Mutating a minibinder against a bAvd-like domain-containing protein

The target, a bAvd-like domain-containing protein from Gammaproteobacteria, or possibly one domain of it: MNQEDLQIRLKVEEMIHYGYAALRQFPKSEKHVLSAEIRQCMYRILRLVIVCNRRYYKKTTMQDLDSELDLLRSLVRLSKELGFLPFKQYEVWSRHNDQIGRYLGKWMQWMKQEAARRQAVSKGQGR

The starting minibinder, 64 residues long: SDEELDRELDRLMLRHYDRIVRLHERLEARGFDPATIFRAQEEAREGYRAKRRAVKRAWRRQQQ

The predicted pose of the binder on its target:
């Protein structure tokens, strides 16, 4: 288990805590609509991080994780535009999501480096 | 009431995780290494947990 996958899981959990408290402020009429969609998106992100840690071939899972993060960014922005989410909370939630995206990028770079190292070793170039 | 407790805990949570993300940004911008950033965040987490316990204890005393 590398350092990046531990950090991204922690960052996702921290983001979910923030989002949970923010979602409590949404109108009750949104409980089963937008609020539910955002909660489900956050839980899918956490599940994808956990699944990614357990898979040997991680590329497809990382692409799905990146797509879910983009969806979450869009739903959070929509929440602000519709007036459900104060601007300060939108900014903080966006900062969390951006940090997760940066850690995912680092994780993807590490995976590319590992693949290149293995290829170089098998060709006798890894010295 | 339970609703009053929940609102207070939510205020603490929003404040704490605002602090967590901003602390990471500030220390990263200053060039601190990841281990230093995690340690600073752990200190903030310990303080947050203590505040949550204190809020819950005060609420329980009010109920008695």
């Amino acid at each position: 288990m590398n350092q990046e996958d531990l950090q991204i899981r922690l960052k996702v959990e921290e983001m979910i805590h923030y989002g949970y408290a923010a979602l409590r402020q949404f109108p009750k009429s949104e409980k089963h609509v937008l609020s539910a969609e955002i909660r489900q998106c956050m839980y899918r992100i956490l599940r994808l991080v956990i699944v990614c840690n357990r898979r040997y071939y991680k590329k497809t899972t990382m692409q799905d994780l990146d797509s879910e993060l983009d969806l979450l960014r869009s739903l959070v922005r929509l929440s602000k535009e519709l007036g459900f989410l104060p601007f300060k909370q939108y900014e903080v939630w966006s900062r969390h999501n951006d940090q997760i995206g940066r850690y995912l990028g680092k994780w993807m770079q590490w995976m590319k480096q590992e693949a290149a190292r293995r290829q170089a070793v098998s060709k006798g170039q890894g010295r | 009431s339970d609703e009053e407790l929940d609102r207070e805990l939510d205020r603490l949570m929003l404040r704490h995780y605002d602090r967590i993300v901003r602390l990471h940004e500030r220390l990263e911008a200053r060039g601190f290494d990841p281990a230093t950033i995690f340690r600073a965040q752990e200190e903030a987490r310990e303080g947050y947990r203590a505040k949550r316990r204190a809020v819950k204890r005060a609420w329980r005393r009010q109920q008695q």

The site spans two helical stretches of the target. One presents Leu10, Lys11, Glu14, His17, Tyr18, Ala21 and Arg24; the other is rather basic, with Lys88, Arg95 and Arg102 among Val92, His96 and Gln99. The binder lays its first helix along both, while its second reaches target Leu10 and Glu14. All structures and binding effects described here are predictions, not measurements.

Step 1. E28L removes the charge from binder Glu28, which forms a salt bridge with target Arg102. The predicted consequence for complex formation is a large loss. The variant finds no reliable placement on the target, and the starting design stays. Leucine cannot pair with arginine, which suggests that this basic end of the site needs an acidic partner.

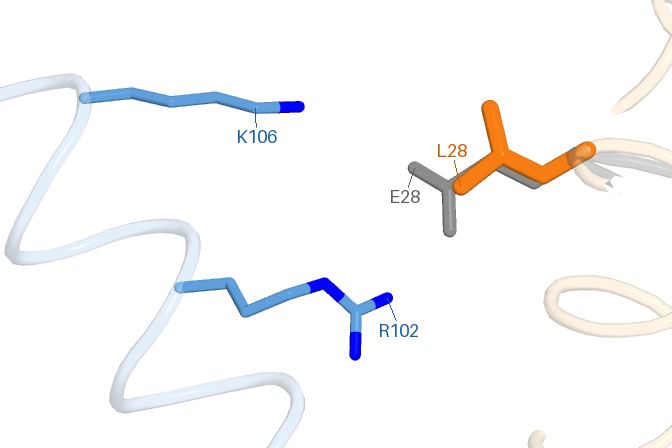
E28L overlaid on the earlier pose, with the old side chain gray, the new one orange, and target Arg102 and Lys106 blue. Here and below, any dashes link polar atoms that lie close in one sampled model; only those that persist from model to model count as bonds in the text.

Step 2. L14P replaces binder Leu14, which rests against target Tyr18, Ala21 and Gln89. For binding, the mutation is predicted to be harmful, and it is dropped. No dependable pose emerges. Proline offers less nonpolar surface and lacks the amide hydrogen a helix needs, so it probably disturbs both packing and backbone.

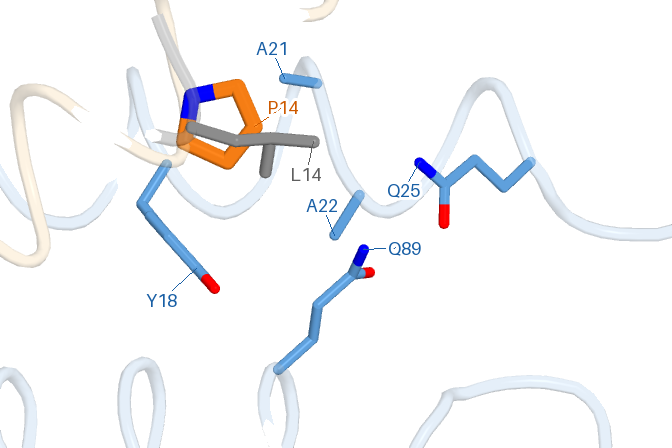
L14P overlaid on the earlier pose, near target Tyr18, Ala21 and Gln89.

Step 3. I20K puts a positive charge at binder Ile20, which only grazes target Glu14. The computed result is much tighter binding, and this becomes the running best. Lys20 lies against target Glu14 and forms a salt bridge with it, while binder Arg45 gives up its own bridge to that residue. The carboxylate is probably better served by a partner on the main binding helix.

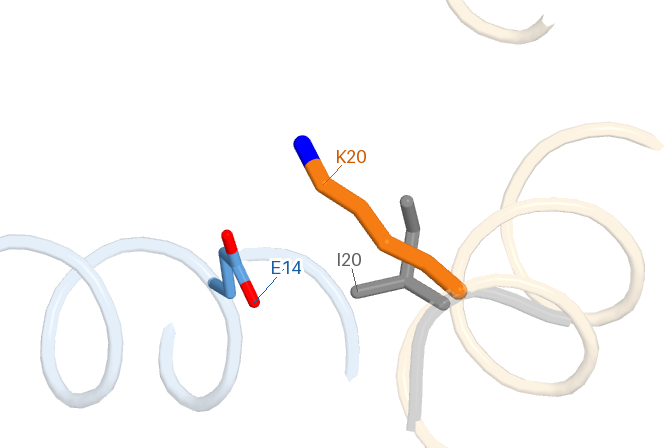
I20K beside target Glu14.

Step 4. L14M, H24L and E25N come together. Binder Leu14 contacts the target patch around Tyr18, binder His24 hydrogen-bonds to target Lys11 and Tyr103, and binder Glu25 pairs with target Arg95. The prediction: a much worse binder, which is discarded. Its placement is uncertain. Removing the polar partners is a plausible cause, but the three effects cannot be separated.

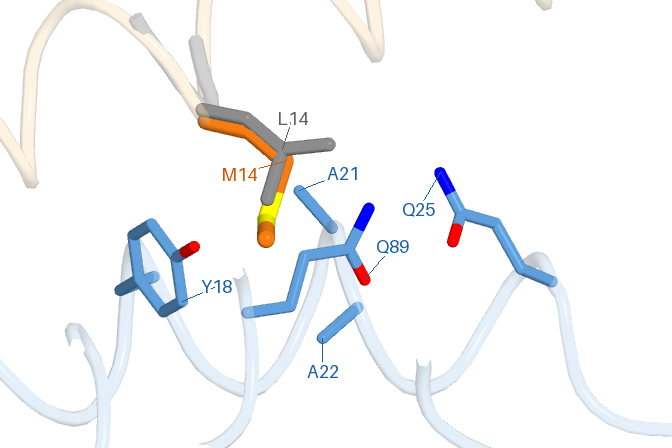
L14M overlaid on the earlier pose, near target Tyr18, Ala21, Ala22 and Gln89.

Step 5. E25R, F38L and Q41N involve both binder helices. Glu25 pairs with target Arg95, Phe38 leans on target Leu10, and Gln41 has no lasting contact. According to the structural model, the combination greatly decreases binding. It has no convincing pose and is dropped. An arginine facing target Arg95 should be repelled, though the other mutations may contribute.

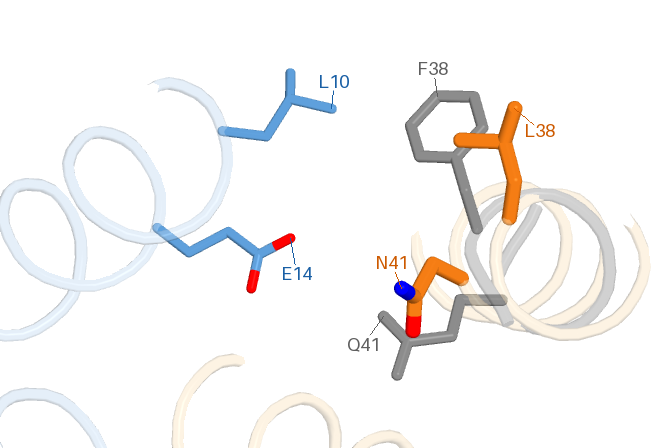
F38L and Q41N overlaid on the earlier pose, near target Leu10 and Glu14.

Step 6. V21L enlarges binder Val21, which touches target Arg95 and His96 and has a backbone hydrogen bond with Gln99. The modelled effect on complex formation is about nil, so the running best stands. Leu21 nestles against all three target residues without the hydrogen bond, perhaps an even trade.

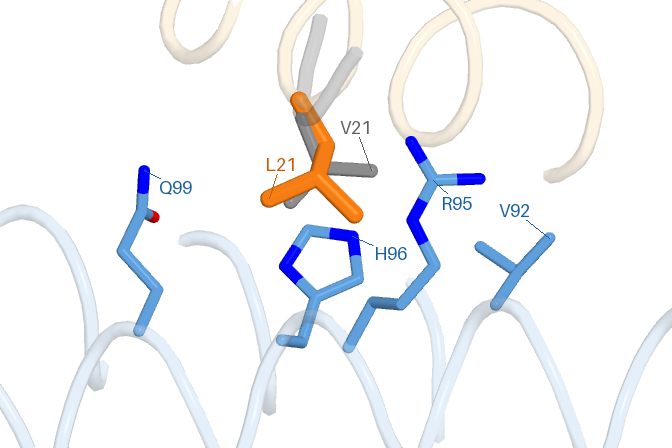
V21L among target Val92, Arg95, His96 and Gln99.

Step 7. D6E, Y17L and F38M are combined. Binder Asp6 brushes target Arg24, and binder Phe38 meets target Leu10. Binder Tyr17 lies across target Glu14, His17 and Tyr18, with a backbone hydrogen bond to His96. For predicted binding the set is very harmful, and it is not kept. No pose can be trusted. Losing the tyrosine's reach and polar tip may matter, but that mutation is not isolated.

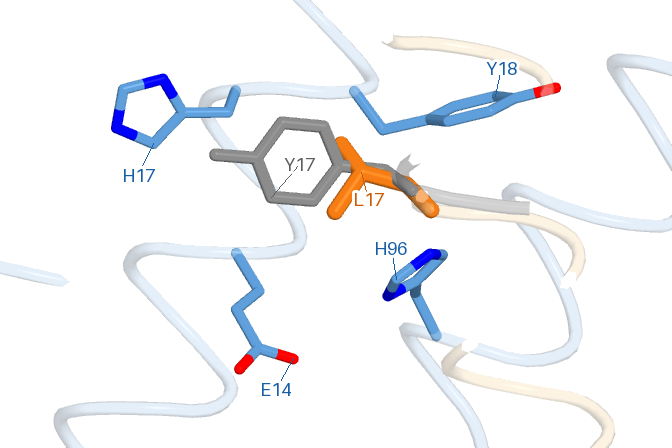
Y17L among target Glu14, His17, Tyr18 and His96.

Step 8. D18A, R22W and F38S replace two charges and a ring on the binder. Asp18 pairs with target Lys88 and touches Val92; Arg22 pairs with target Glu91, close to the like charges of Lys88 and Arg95; Phe38 contacts target Leu10. Computed binding is much weaker, and the set is rejected. Without a credible pose, I can only suspect the combined loss of salt bridges and packing.

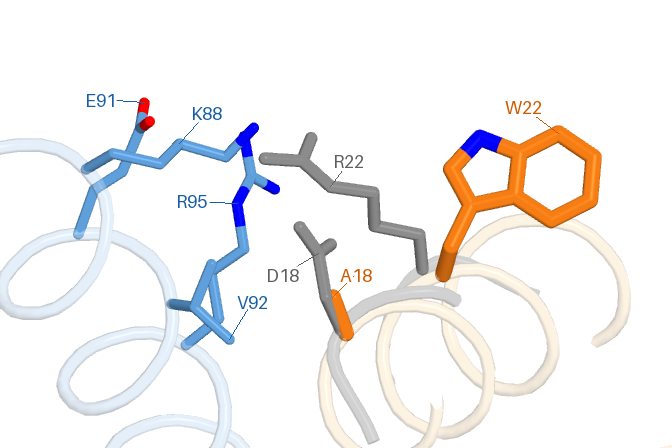
R22W and D18A overlaid on the earlier pose, near target Lys88, Glu91, Val92 and Arg95.

Step 9. M13V, L14F and V21L reshape the binder's nonpolar face. Met13 touches target His17 and Ala21; Leu14 meets target Tyr18, Ala21, Ala22 and Gln89; Val21 sits against target Arg95 and His96. The prediction: a better binder, and the new running best. Phe14 keeps the leucine's contacts and adds target Gln25, Val13 retains only target Ala21, and Leu21 packs as in step 6. Binder Glu28 also gains a salt bridge to target Lys106. Since V21L alone is neutral, fuller coverage by the ring is an attractive explanation, although M13V may share the credit.

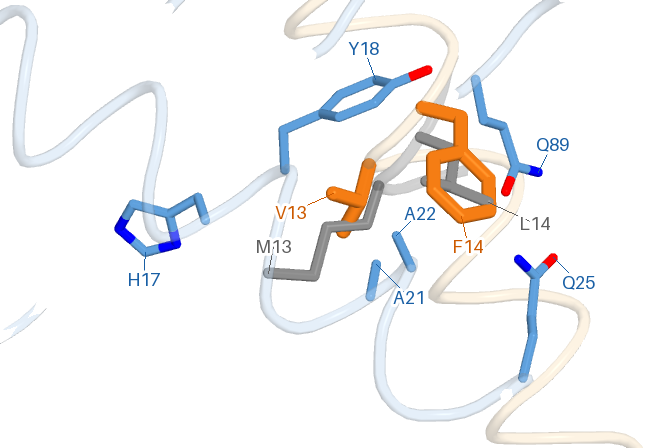
L14F and M13V beside target His17, Tyr18, Ala21, Ala22, Gln25 and Gln89.

Step 10. A44L enlarges Ala44 on the binder's second helix, a residue with no persistent target contact. According to the model, it increases binding, and it joins the running best. Leu44 makes no lasting contact either, and binder His24 loses its packing against target Gln99, so the contacts do not explain the gain. Leucine might steady the binder's own fold.

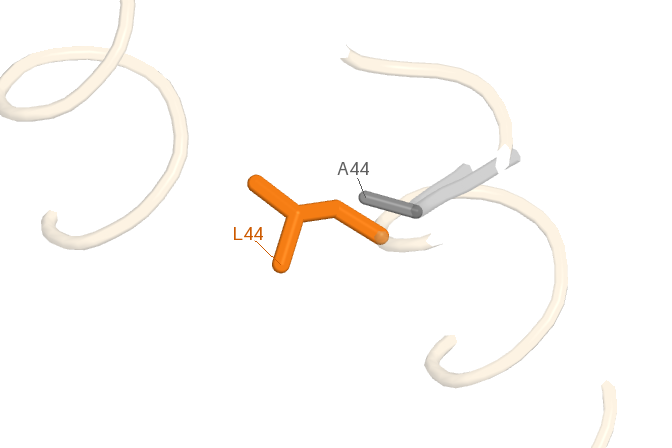
A44L, with no target residue near enough to be drawn.

Step 11. D18I puts a branched hydrocarbon in place of binder Asp18, which pairs with target Lys88 and touches Val92. The expected consequence for the complex is a large loss, so Asp18 stays. The variant cannot be placed with confidence. Isoleucine might suit target Val92, but the charge pairing apparently matters more.

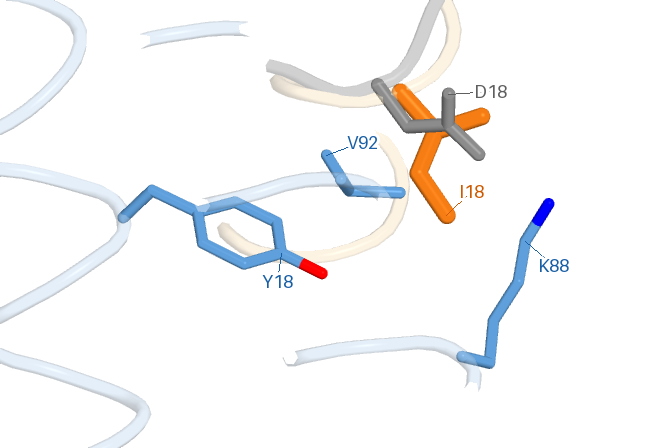
D18I overlaid on the earlier pose, near target Tyr18, Lys88 and Val92.

Step 12. D10W replaces binder Asp10, which touches target Ala21 and forms a salt bridge with Arg24. For modelled binding this is very harmful, and it is dropped. Trp10 spreads over target Tyr20, Ala21 and Arg24, but the bridge goes, as does a distant hydrogen bond from binder Glu28 to target Tyr103. Added surface seems a poor substitute for the charge pair, and the bulk may shift the helix.

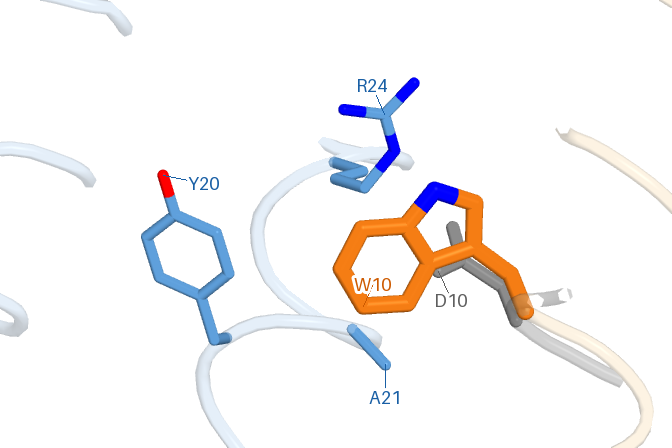
D10W beside target Tyr20, Ala21 and Arg24.

Step 13. V13D, F14V and F38Q alter three nonpolar binder residues: Val13 on target Ala21, Phe14 on the patch around target Tyr18, and Phe38 on target Leu10. The calculation gives much weaker binding, and the running best holds. Asp13 gains a salt bridge to target Arg24, but Val14 no longer reaches target Ala22 or Gln25, and Gln38 only skims target Gln7 and Leu10. The combined loss of packing probably outweighs the new bridge.

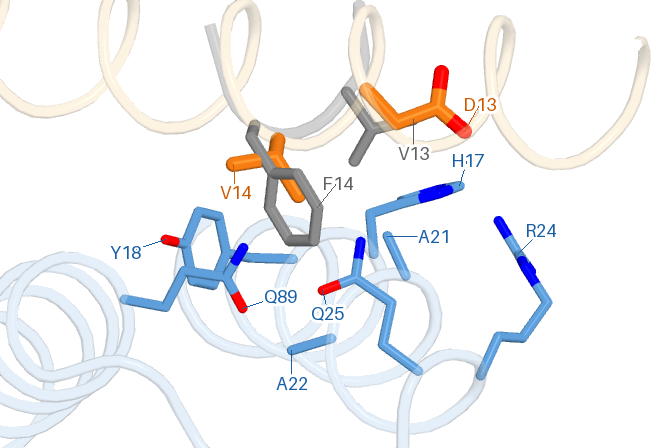
F14V and V13D near target Tyr18, Ala21, Ala22, Arg24 and Gln25.

Step 14. Y17E puts an acid at binder Tyr17, which covers target Glu14, His17 and Tyr18 and has the backbone hydrogen bond to His96. The prediction: essentially no change in binding, so tyrosine stays. Glu17 preserves those contacts and adds a hydrogen bond to target His17, which may offset repulsion from target Glu14. The ring itself appears dispensable.

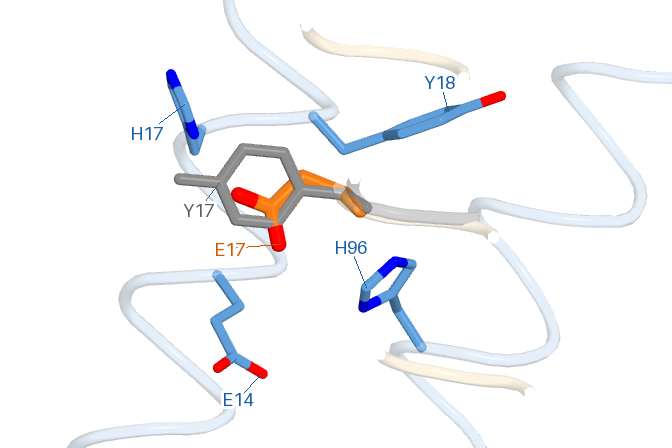
Y17E among target Glu14, His17, Tyr18 and His96.

Step 15. Y17M swaps the same binder tyrosine, with its packing and hydrogen bond, for a flexible nonpolar chain. In the structural model this decreases binding, and it is not kept. Met17 still lies against target Glu14, His17 and Tyr18 but lacks the bond to His96, and binder Glu28 loses its bond to target Tyr103. Taken with Y17E, this suggests that hydrogen bonding matters at this position.

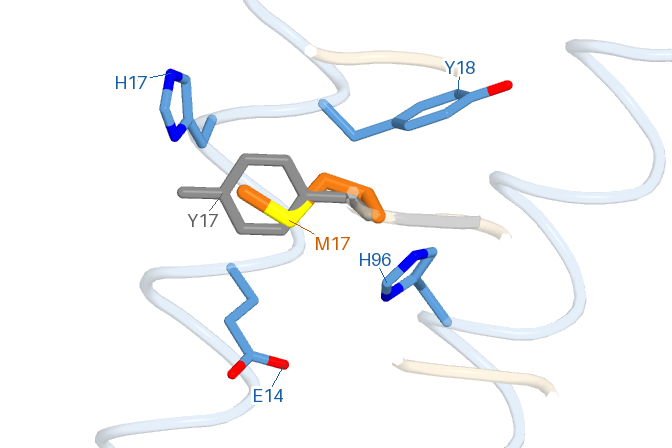
Y17M among target Glu14, His17, Tyr18 and His96.

Step 16. D6Y replaces binder Asp6, which now rests against target Arg24. It makes no appreciable difference to predicted complex formation, and Asp6 stays. Tyr6 leans on the same arginine and nothing else changes, so this peripheral position seems not to depend on charge.

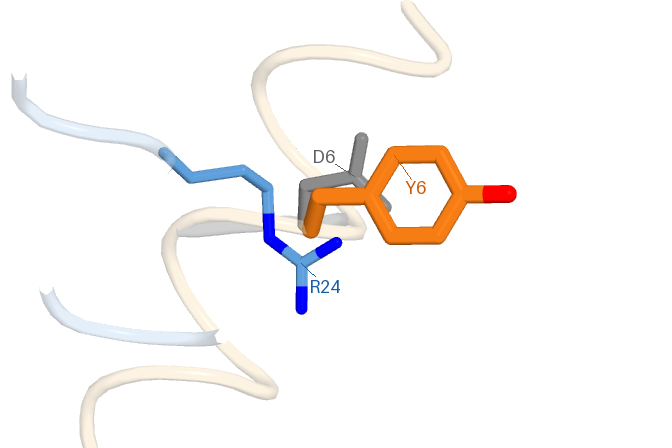
D6Y beside target Arg24.

Step 17. F14A, D18G and L21S shrink three binder side chains: Phe14 on the target's Tyr18 patch, Asp18 paired with target Lys88, and Leu21 against target Arg95, His96 and Gln99. For binding, the set is predicted to be very harmful, and it is discarded. No clear pose results. Stripping successive helical turns likely removes much of the binding surface, and glycine may also loosen the helix.

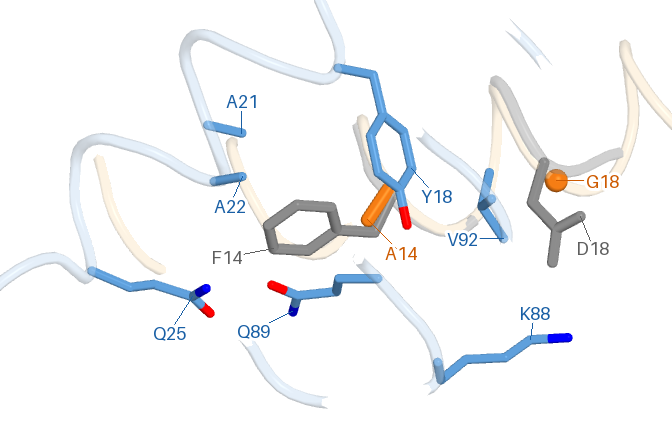
F14A and D18G overlaid on the earlier pose, near target Tyr18, Ala21, Lys88 and Val92.

Step 18. H24R replaces binder His24, which hydrogen-bonds to target Lys11 and Tyr103. Computed binding is weaker, so histidine stays. The new arginine bonds to target Gln7 and Tyr103 but brings its charge close to Lys11, and binder Glu28 loses its salt bridges to target Arg102 and Lys106. A long cation probably fits poorly in such basic surroundings.

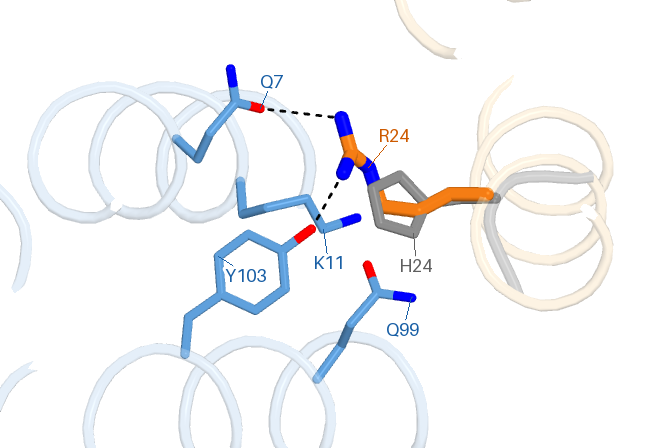
H24R among target Gln7, Lys11, Gln99 and Tyr103.

Step 19. D10G, E25K and E28V replace three binder acids: Asp10 paired with target Arg24, Glu25 with target Arg95, and Glu28 with target Arg102 and Lys106. The prediction: a much worse binder, which is rejected. It has no well-defined pose. This fits a need for charge complementarity, as in steps 1 and 12, although no single mutation can be blamed.

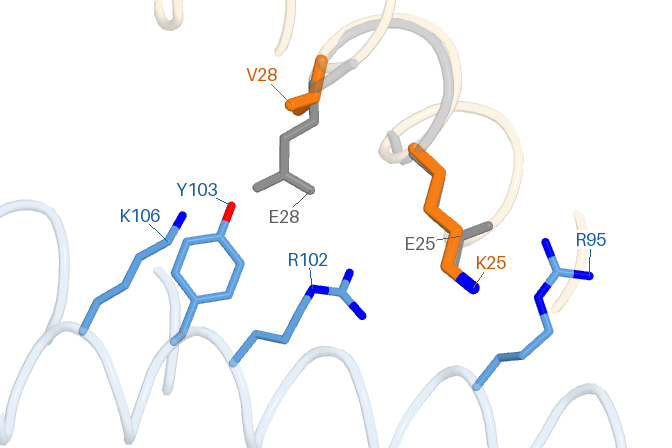
E28V and E25K overlaid on the earlier pose, near target Arg95, Arg102, Tyr103 and Lys106.

The best design overall comes from step 10 and carries M13V, L14F, I20K, V21L and A44L. It is predicted to bind far better than the start, with a confidently modelled interface.

Its sequence: SDEELDRELDRLVFRHYDRKLRLHERLEARGFDPATIFRAQEELREGYRAKRRAVKRAWRRQQQ

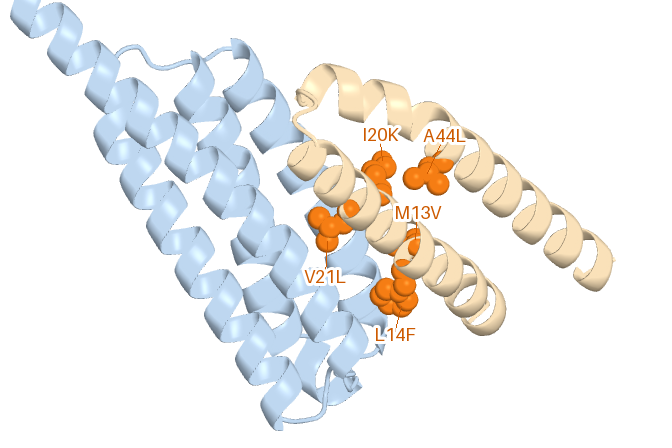
The final complex, with the target pale blue, the binder pale orange, and side chains that differ from the start as orange spheres.

For this target, the predictions favor a helix whose charges complement the site. Binder Asp10, Asp18 and Glu25 face target Arg24, Lys88 and Arg95 respectively, and binder Glu28 faces target Arg102 and Lys106. Single mutations support the acids at 10, 18 and 28, while the evidence at 25 comes only from combinations. A lysine at binder position 20, opposite target Glu14, gives the clearest predicted gain.

Between the charges, the models favor nonpolar packing: binder Phe14 on the patch around target Tyr18, accompanied by binder Val13; valine or leucine at binder position 21; and probably binder Phe38 on target Leu10. Binder position 17 appears to need a side chain that both packs and hydrogen-bonds, and histidine suits position 24 better than arginine. Leucine at 44 seems to help indirectly, while position 6 accepts aspartate or tyrosine. The predictions argue against trading salt-bridging acids for hydrophobic bulk, shrinking several central side chains at once, putting proline in the binding helix, or adding positive charge beside target Lys11 and Arg95.